Mutating a minibinder against a Geomicrobium acetyltransferase

The target was a GNAT family acetyltransferase from Geomicrobium.

Target sequence: MFDYTVRAATVHDALQLSNLRQLVDKETDHLDREEGEQVLSEAQFREILIKDHEEENRYCVVAEHNQQLVGFARLQGSNLKRFQHHVEFGAAIQKSHWGKRLGTRLLQDCLSYADDHQLAKVTLRVQESNYKALQLYKNYDFVIEGTLNDDKRMPDGTLQHTVLMARFLT

Starting binder: MRRRPRFLRRIEYRGRAAWEDEDGSIYVLYRTRAGQAYLARRRLTPRGWEFSQLEESPDLTEAAAEAVIRR

Predicted starting complex, target first:
């Protein structure tokens, strides 16, 4: 609320984003990676941020509290011309900063960016059990396009379905 | 007066009601088909584009949104 800034990421955010991404992966089972899987170094994140700045169908936004990054979101698009209108949204927030509407603010920023750049389709993947996220996305005009059954194995060994949602510009 | 009065210009922003401020801010009233309405401020700063949600209500009108901006 008063202590948070939501802003576009810059290349100077690469180190903090590398650390934040690793932190959020170990804090929750709502994301895909276990601790230590597919780690992105500062250098790798810097390359991502450079490409985000260079390409209109890529975007990264951060949530900042007292000069520390506590959440981020990205729109990822394809280089292939037939798919350049279609981007995937993903977001993650440090657990100690949940319940402060940061997910909503990051989503709003990304959807505003998508509209500004005529990105006709925004997609996302969400665990079927994540009812709060499902309702949030429905409130922002996402509709369900399908379900990937038994898509992810949870730490307790059970399988979760992934819901595929999409929002269309018009 | 010690400083110039605040000047807001009503504009249309990609089909939405919006207001342009002297400091480079653009305030936009967004509506979703699902029935949400929210007022957002977008401004370019040295650290990048900043996004602030100022008000959210299903019944947020243009007049109410402008009143929020002028507070």
């Amino acid at each position: 609320m008063f202590d948070y800034t939501v802003r576009a990421a810059t290349v100077h955010d690469a180190l903090q984003l590398s650390n934040l991404r690793q932190l959020v992966d170990k804090e929750t089972d709502h994301l895909d990676r276990e601790e230590g899987e597919q780690v992105l170094s500062e250098a790798q994140f810097r390359e991502i941020l450079i490409k985000d700045h260079e390409e209109e169908n890529r975007y990264c936004v951060v949530a900042e509290h007292n000069q520390q990054l506590v959440g981020f979101a990205r729109l990822q698009g394809s280089n292939l011309k037939r798919f350049q209108h279609h981007v995937e949204f993903g977001a993650a927030i440090q657990k100690s900063h949940w319940g402060k509407r940061l997910g909503t603010r990051l989503l709003q920023d990304c959807l505003s960016y998508a509209d500004d750049h005529q990105l006709a389709k925004v997609t996302l993947r969400v665990q079927e059990s994540n009812y709060k996220a499902l309702q949030l996305y429905k409130n922002y005009d996402f509709v369900i396009e399908g379900t990937l059954n038994d898509d992810k194995r949870m730490p307790d060994g059970t399988l979760q379905h992934t819901v595929l949602m999409a929002r269309f510009l018009t | 007066m010690r400083r110039r009065p605040r000047f807001l210009r009503r504009i249309e922003y990609r089909g939405r009601a919006a207001w342009e401020d002297e400091d480079g801010s653009i305030y936009v009233l967004y509506r979703t088909r699902a029935g949400q309405a929210y007022l957002a401020r977008r401004r370019l700063t040295p650290r990048g584009w900043e996004f602030s949600q100022l008000e959210e209500s299903p019944d947020l009108t243009e007049a109410a949104a402008e009143a929020v901006i002028r507070r």

All structures and binding effects described here were predicted by computation, and none was measured.

With R33K and Y38S, the binder was predicted to hold the target less firmly than the starting design, which remained the current lead. Binder R33, in a loop, had hydrogen-bonded to target D141 through its backbone, while Y38, on strand 4, had rested against target Q108 and Y140. The variant could not be placed reliably. Lysine retains the backbone and charge, so losing the large ring at 38 seemed the likelier cause.

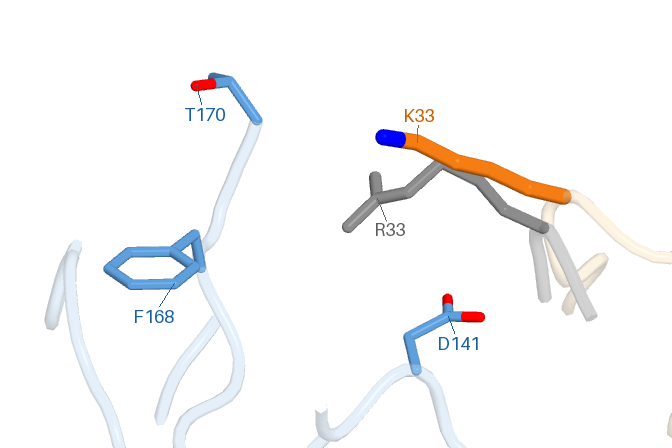
R33K near target D141, F168 and T170, overlaid on the earlier design's pose, with the old side chain gray, the new one orange and target residues blue. Here and below, any dashes link polar atoms that lie close in one sampled model; the discussion ignores those that don't recur across predictions.

After R16V and F51Y, the binder showed a predicted loss in affinity, and its position became uncertain. Valine could not replace the salt bridge from binder R16, on strand 2, to target D115. Binder F51, on strand 5, had paired its backbone with target V6 and lain against Q108 and D109, where an added hydroxyl may not have fitted.

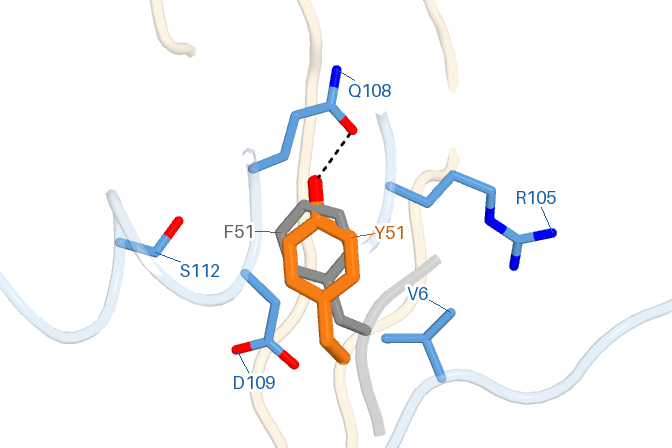
F51Y with target V6, R105, Q108, D109 and S112.

L39A and Q53H together had a roughly neutral influence on predicted binding, and the current lead was kept. Position 39, on strand 4, had no lasting contact with the target either way. On strand 5, glutamine had only grazed target R101 and Q108, whereas histidine leaned on R105, apparently an even trade.

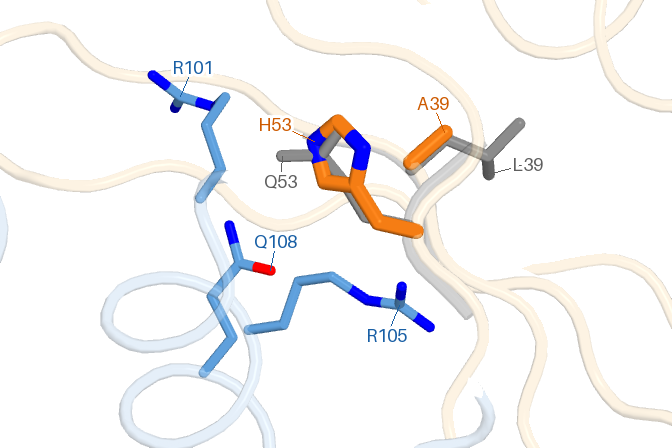
Q53H and L39A with target R101, R105 and Q108.

All told, the A34P and E50D variant was predicted to bind more weakly, with no dependable placement. The backbone of binder loop residue A34 had hydrogen-bonded to target D141, and proline, lacking an amide hydrogen, cannot donate such a bond. The shorter aspartate might also have fallen short of target T5, which binder E50 had touched from strand 5.

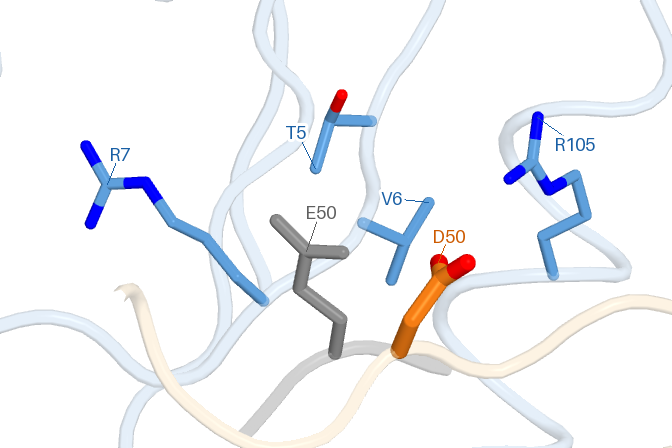
E50D with target T5, V6, R7 and R105.

Under Y13I and T32N, the modelled interface became weaker, and the binding geometry was unresolved. Binder Y13, on strand 1, had hydrogen-bonded to target D116, which an isoleucine side chain cannot do. Binder T32, on strand 3, had bonded to the backbone of target N139 and nestled against Y140. Asparagine is also polar, but its different shape may have spoiled that fit.

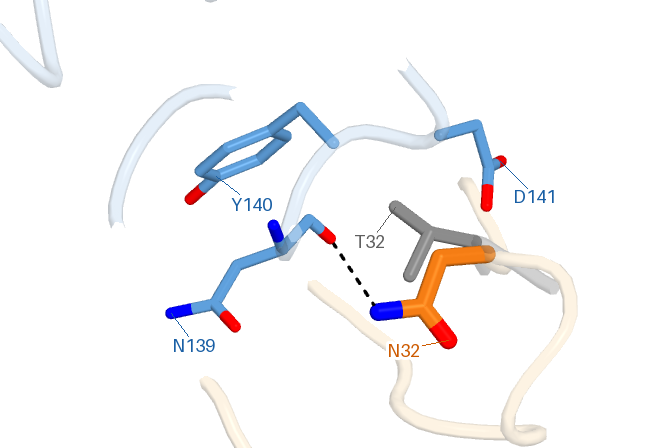
T32N with target N139, Y140 and D141.

For A34V and W49E, predicted binding was up, and this variant became the current lead. Like alanine, valine touched target N139 and kept the backbone bond to D141. Glutamate at 49, on strand 5, preserved the backbone pairing with target A8. These unchanged contacts did not explain the gain, though they showed that the pairing did not need tryptophan.

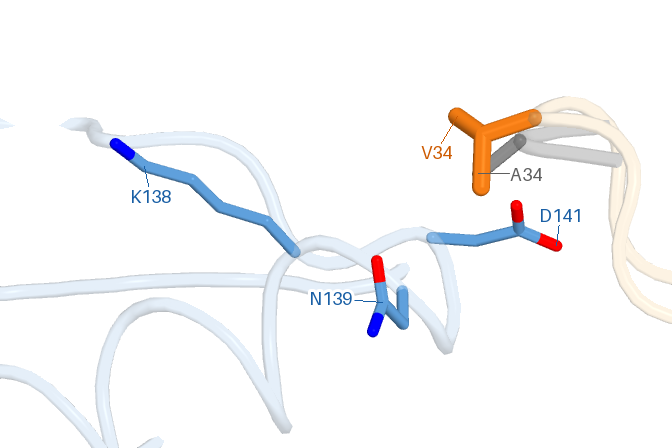
A34V with target K138, N139 and D141.

With R16N and T32I, the binder was predicted to hold the target far less firmly than the current lead, and no trustworthy complex emerged. Neutral asparagine gave up the salt bridge to target D115. Isoleucine kept threonine's branching but lacked the hydroxyl for bonding to the backbone of target N139. Either loss could have been responsible.

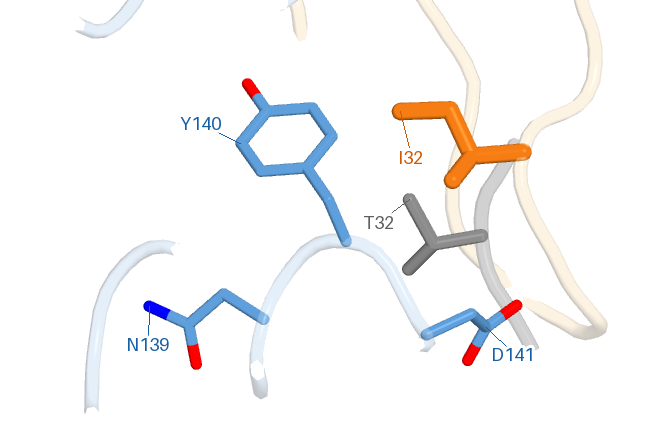
T32I with target N139, Y140 and D141.

After Y30F and T32L, the binder showed a large loss in computed affinity and could not be positioned with confidence. Both mutations removed hydroxyls from strand 3, where binder Y30 had hydrogen-bonded to target S112, and T32 to the backbone of N139. The greasy replacements may have left those partners unsatisfied without adding enough packing to compensate.

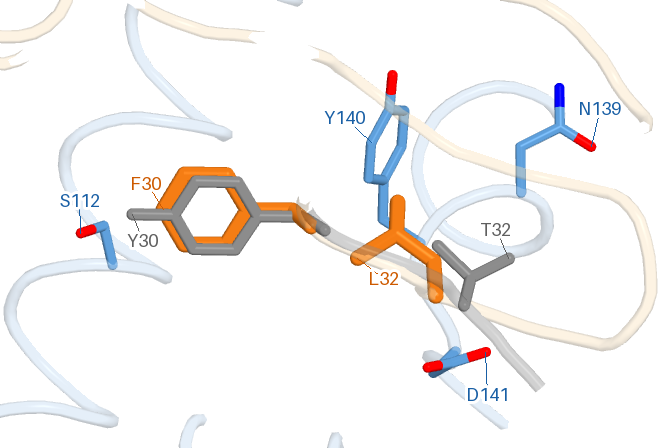
T32L and Y30F, overlaid on the earlier design's pose, with target S112, N139, Y140 and D141.

V34A and Q53I together favored predicted binding, giving a new current lead that still carried W49E. The restored alanine made the same contacts as valine. Isoleucine at 53 lay against target R105 as well as Q108, plausibly using the nonpolar stretches of those side chains. On the same strand, binder E56 traded its hydrogen bond to target Y140 for one to Q108 and a salt bridge with R105. This pointed toward Q53I, although it was not tested alone.

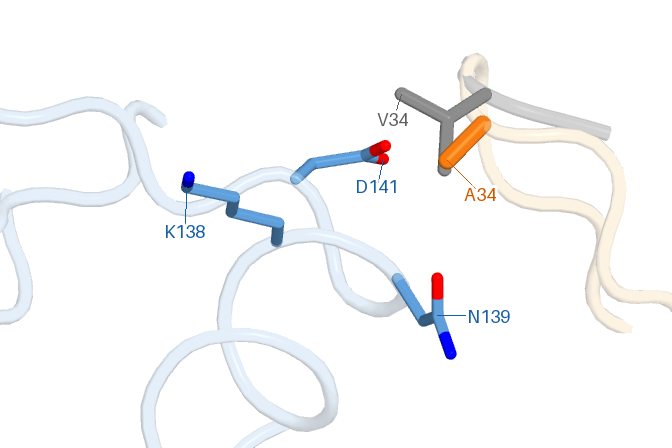
V34A with target K138, N139 and D141.

Overall, the R14H and R47M variant was predicted to bind much more weakly. Both positions sat in binder loops. Histidine still touched target D116 but lost arginine's hydrogen bond to its backbone. Methionine made a backbone bond to target R7 and removed the like charge beside it, yet forfeited the salt bridge to E64. The lost attractions seemed to outweigh that relief.

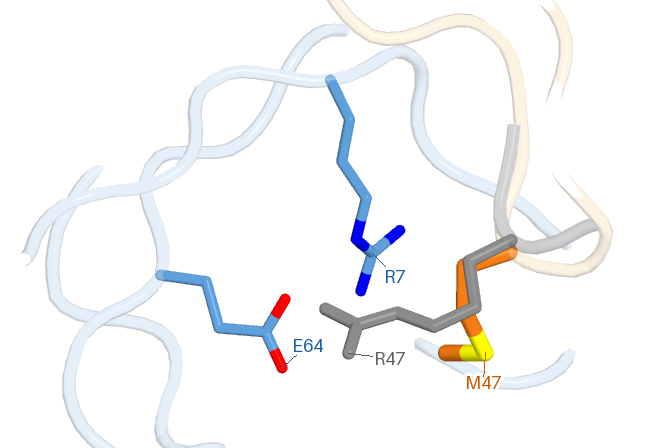
R47M with target R7 and E64.

Under A17E and F51L, the computed interface became much weaker. Position 17, on strand 2, made no persistent target contact before or after. Leucine at 51 still touched target D109 but lost Q108 and the backbone pairing with V6. Binder I53 and E56 also let go of target R105, while E56 regained Y140. The phenyl ring may therefore have helped seat the whole of strand 5.

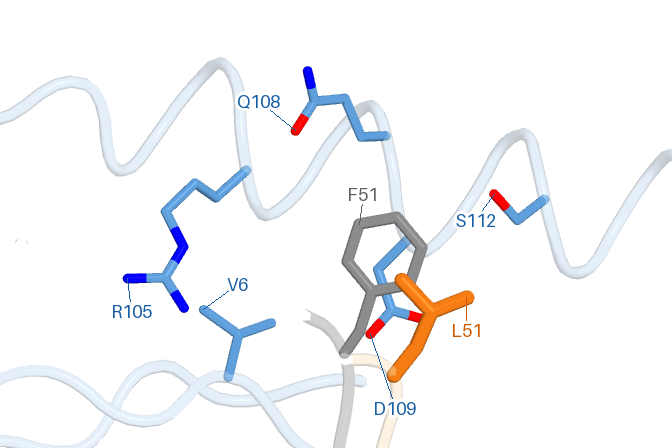
F51L with target V6, R105, Q108, D109 and S112.

For Q36R and I53Q, predicted binding was sharply down. Arginine at 36, on strand 4, kept the contact with target N139 and added Y140, but brought positive charge near target R101. Glutamine at 53 exchanged isoleucine's packing for hydrogen bonds to target R101 and Q108, and binder E56 lost its links to R105 and Q108. The new bonds apparently did not offset the repulsion, the lost contacts or both.

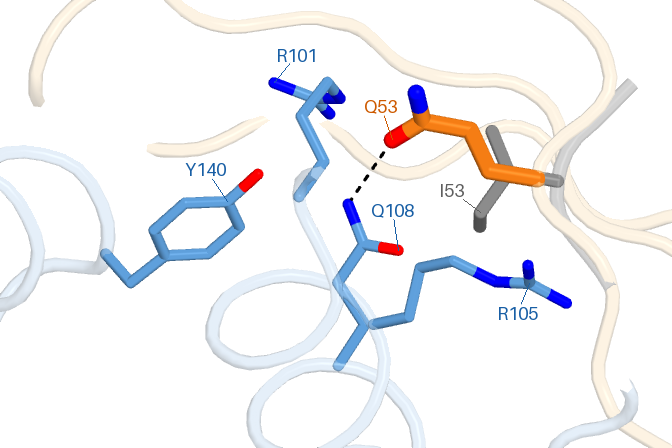
I53Q with target R101, R105, Q108 and Y140.

With V28A and T32Y, the binder was predicted to hold the target far more firmly, and both mutations entered the current lead. Position 28, on strand 3, made no regular target contact in either form. Tyrosine at 32 gave up the bond to target N139 but spread across L111, Y140, D141 and R167. Binder R16 and Y30 also gained contact with target D116, and Y38 bonded to the backbone of Q108, while Y13 and R33 lost some packing. Threonine's bond was thus dispensable, perhaps because a broad ring covered surface that asparagine, isoleucine and leucine could not. A contribution from V28A could not be excluded.

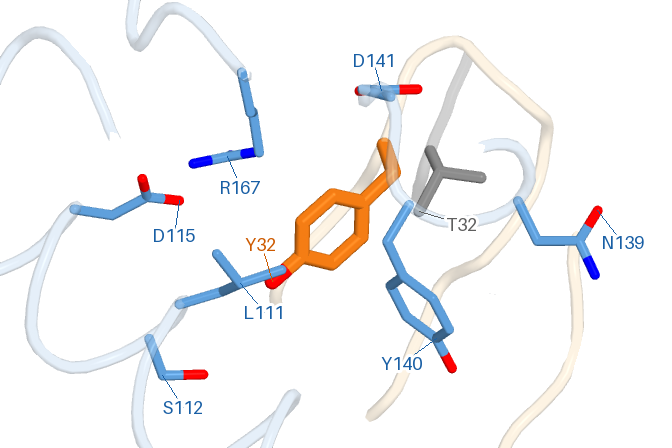
T32Y with target L111, S112, D115, N139, Y140, D141 and R167.

After R33N and E50R, the binder showed a steep predicted loss in affinity, and its placement was unreliable. Binder R33 had bonded to target D141 only through its backbone, so that contact offered little explanation. E50R reversed the charge of a residue resting on target T5, possibly bringing repulsion from R7 on the same target strand.

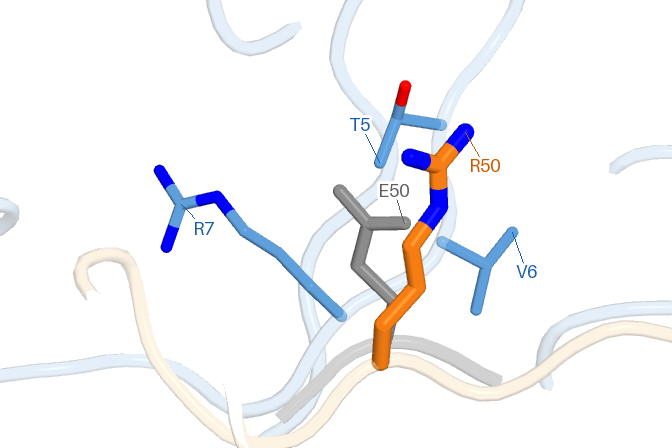
E50R with target T5, V6 and R7.

R47Y and E56Q together strongly disfavored binding in the prediction. Tyrosine kept a backbone bond to target R7 but lost the salt bridge to E64. Glutamine hydrogen-bonded to target Q108 and Y140 but could not sustain glutamate's salt bridges to R101 and R105. Binder F51 and I53 also lost some packing, and new contacts from Y13, R33 and R42 did not make up the difference. Charge pairing probably mattered at one or both sites.

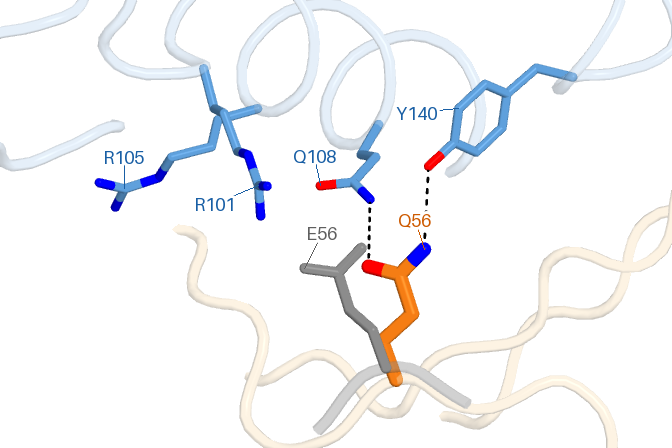
E56Q with target R101, R105, Q108 and Y140.

Taken as a whole, the Y30M and E50Q variant was predicted to bind more weakly. Methionine still touched target S112 but lost the packing and hydrogen bond that tyrosine now made with D116. Binder Y38 slipped away from target S112 and Y140, although Y13 and R42 gained contacts. Glutamine at 50 still touched target T5, so the visible damage centered on position 30, but the lost negative charge may also have counted.

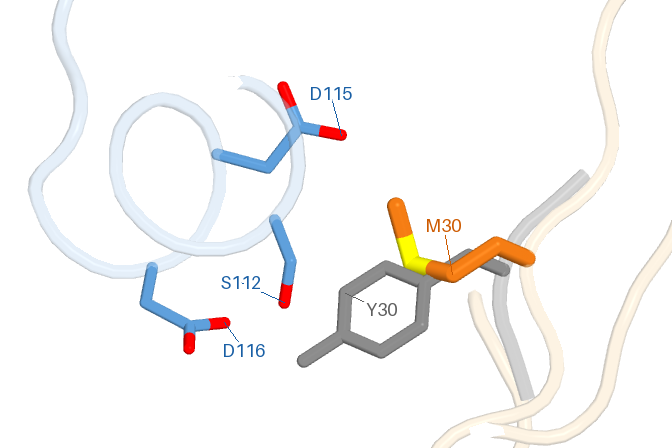
Y30M with target S112, D115 and D116.

Under A34L and F51W, the predicted interface became far weaker, with no convincing arrangement of the complex. Binder F51 had fitted among target V6, Q108, D109 and S112, where tryptophan may have been too bulky. Leucine may likewise have crowded the spot beside target N139 that had accepted alanine and valine.

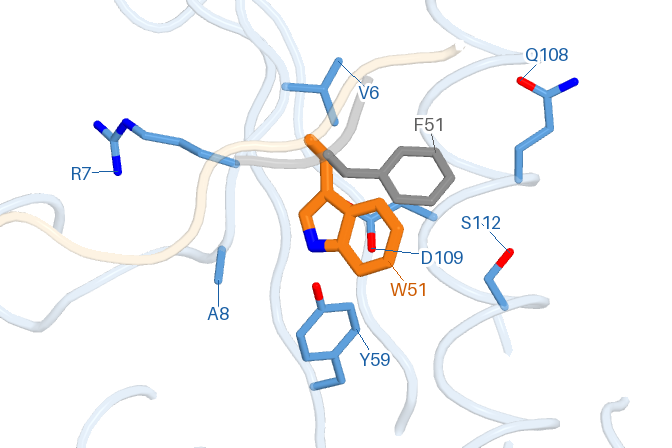
F51W, overlaid on the earlier design's pose, with target V6, R7, A8, Y59, Q108, D109 and S112.

The best design overall carried V28A, T32Y, W49E and Q53I. It had a confidently modelled interface and was predicted to bind far better than the starting binder.

Final binder: MRRRPRFLRRIEYRGRAAWEDEDGSIYALYRYRAGQAYLARRRLTPRGEEFSILEESPDLTEAAAEAVIRR

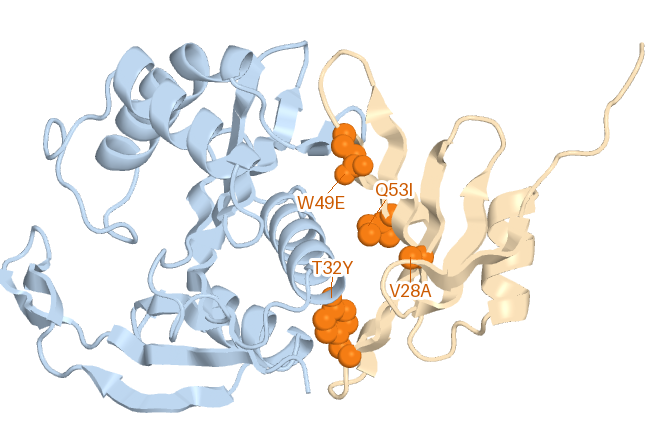
The whole final complex, with the target pale blue, the binder pale orange and side chains that differ from the start as orange spheres.

Since mutations came in pairs, the preferences at single positions remain inferences. The predictions favored a binder that laid aromatic side chains along the target's helices: Y32 across target L111, Y140, D141 and R167, Y30 at S112 and D116, and Y38 at Q108, S112 and Y140. Binder E49 and F51 paired their backbones with target A8 and V6, and phenylalanine appeared to suit 51 better than leucine, tyrosine or tryptophan. Isoleucine was favored at 53, against target R105 and Q108, and alanine or valine at 34, where the backbone bonded to target D141.

Around this core, the predictions favored complementary charges: binder R16 for target D115 and D116, R42 for D109, R47 for E64, and E56 for R101 and R105. They also favored keeping binder R14, R33 and E50. The changes they argued against were neutralizing the salt bridges, placing positive charge at 36 or 50, putting proline or leucine at 34, and replacing the tyrosines at 30 and 38 with side chains unable to supply both a ring and a hydroxyl.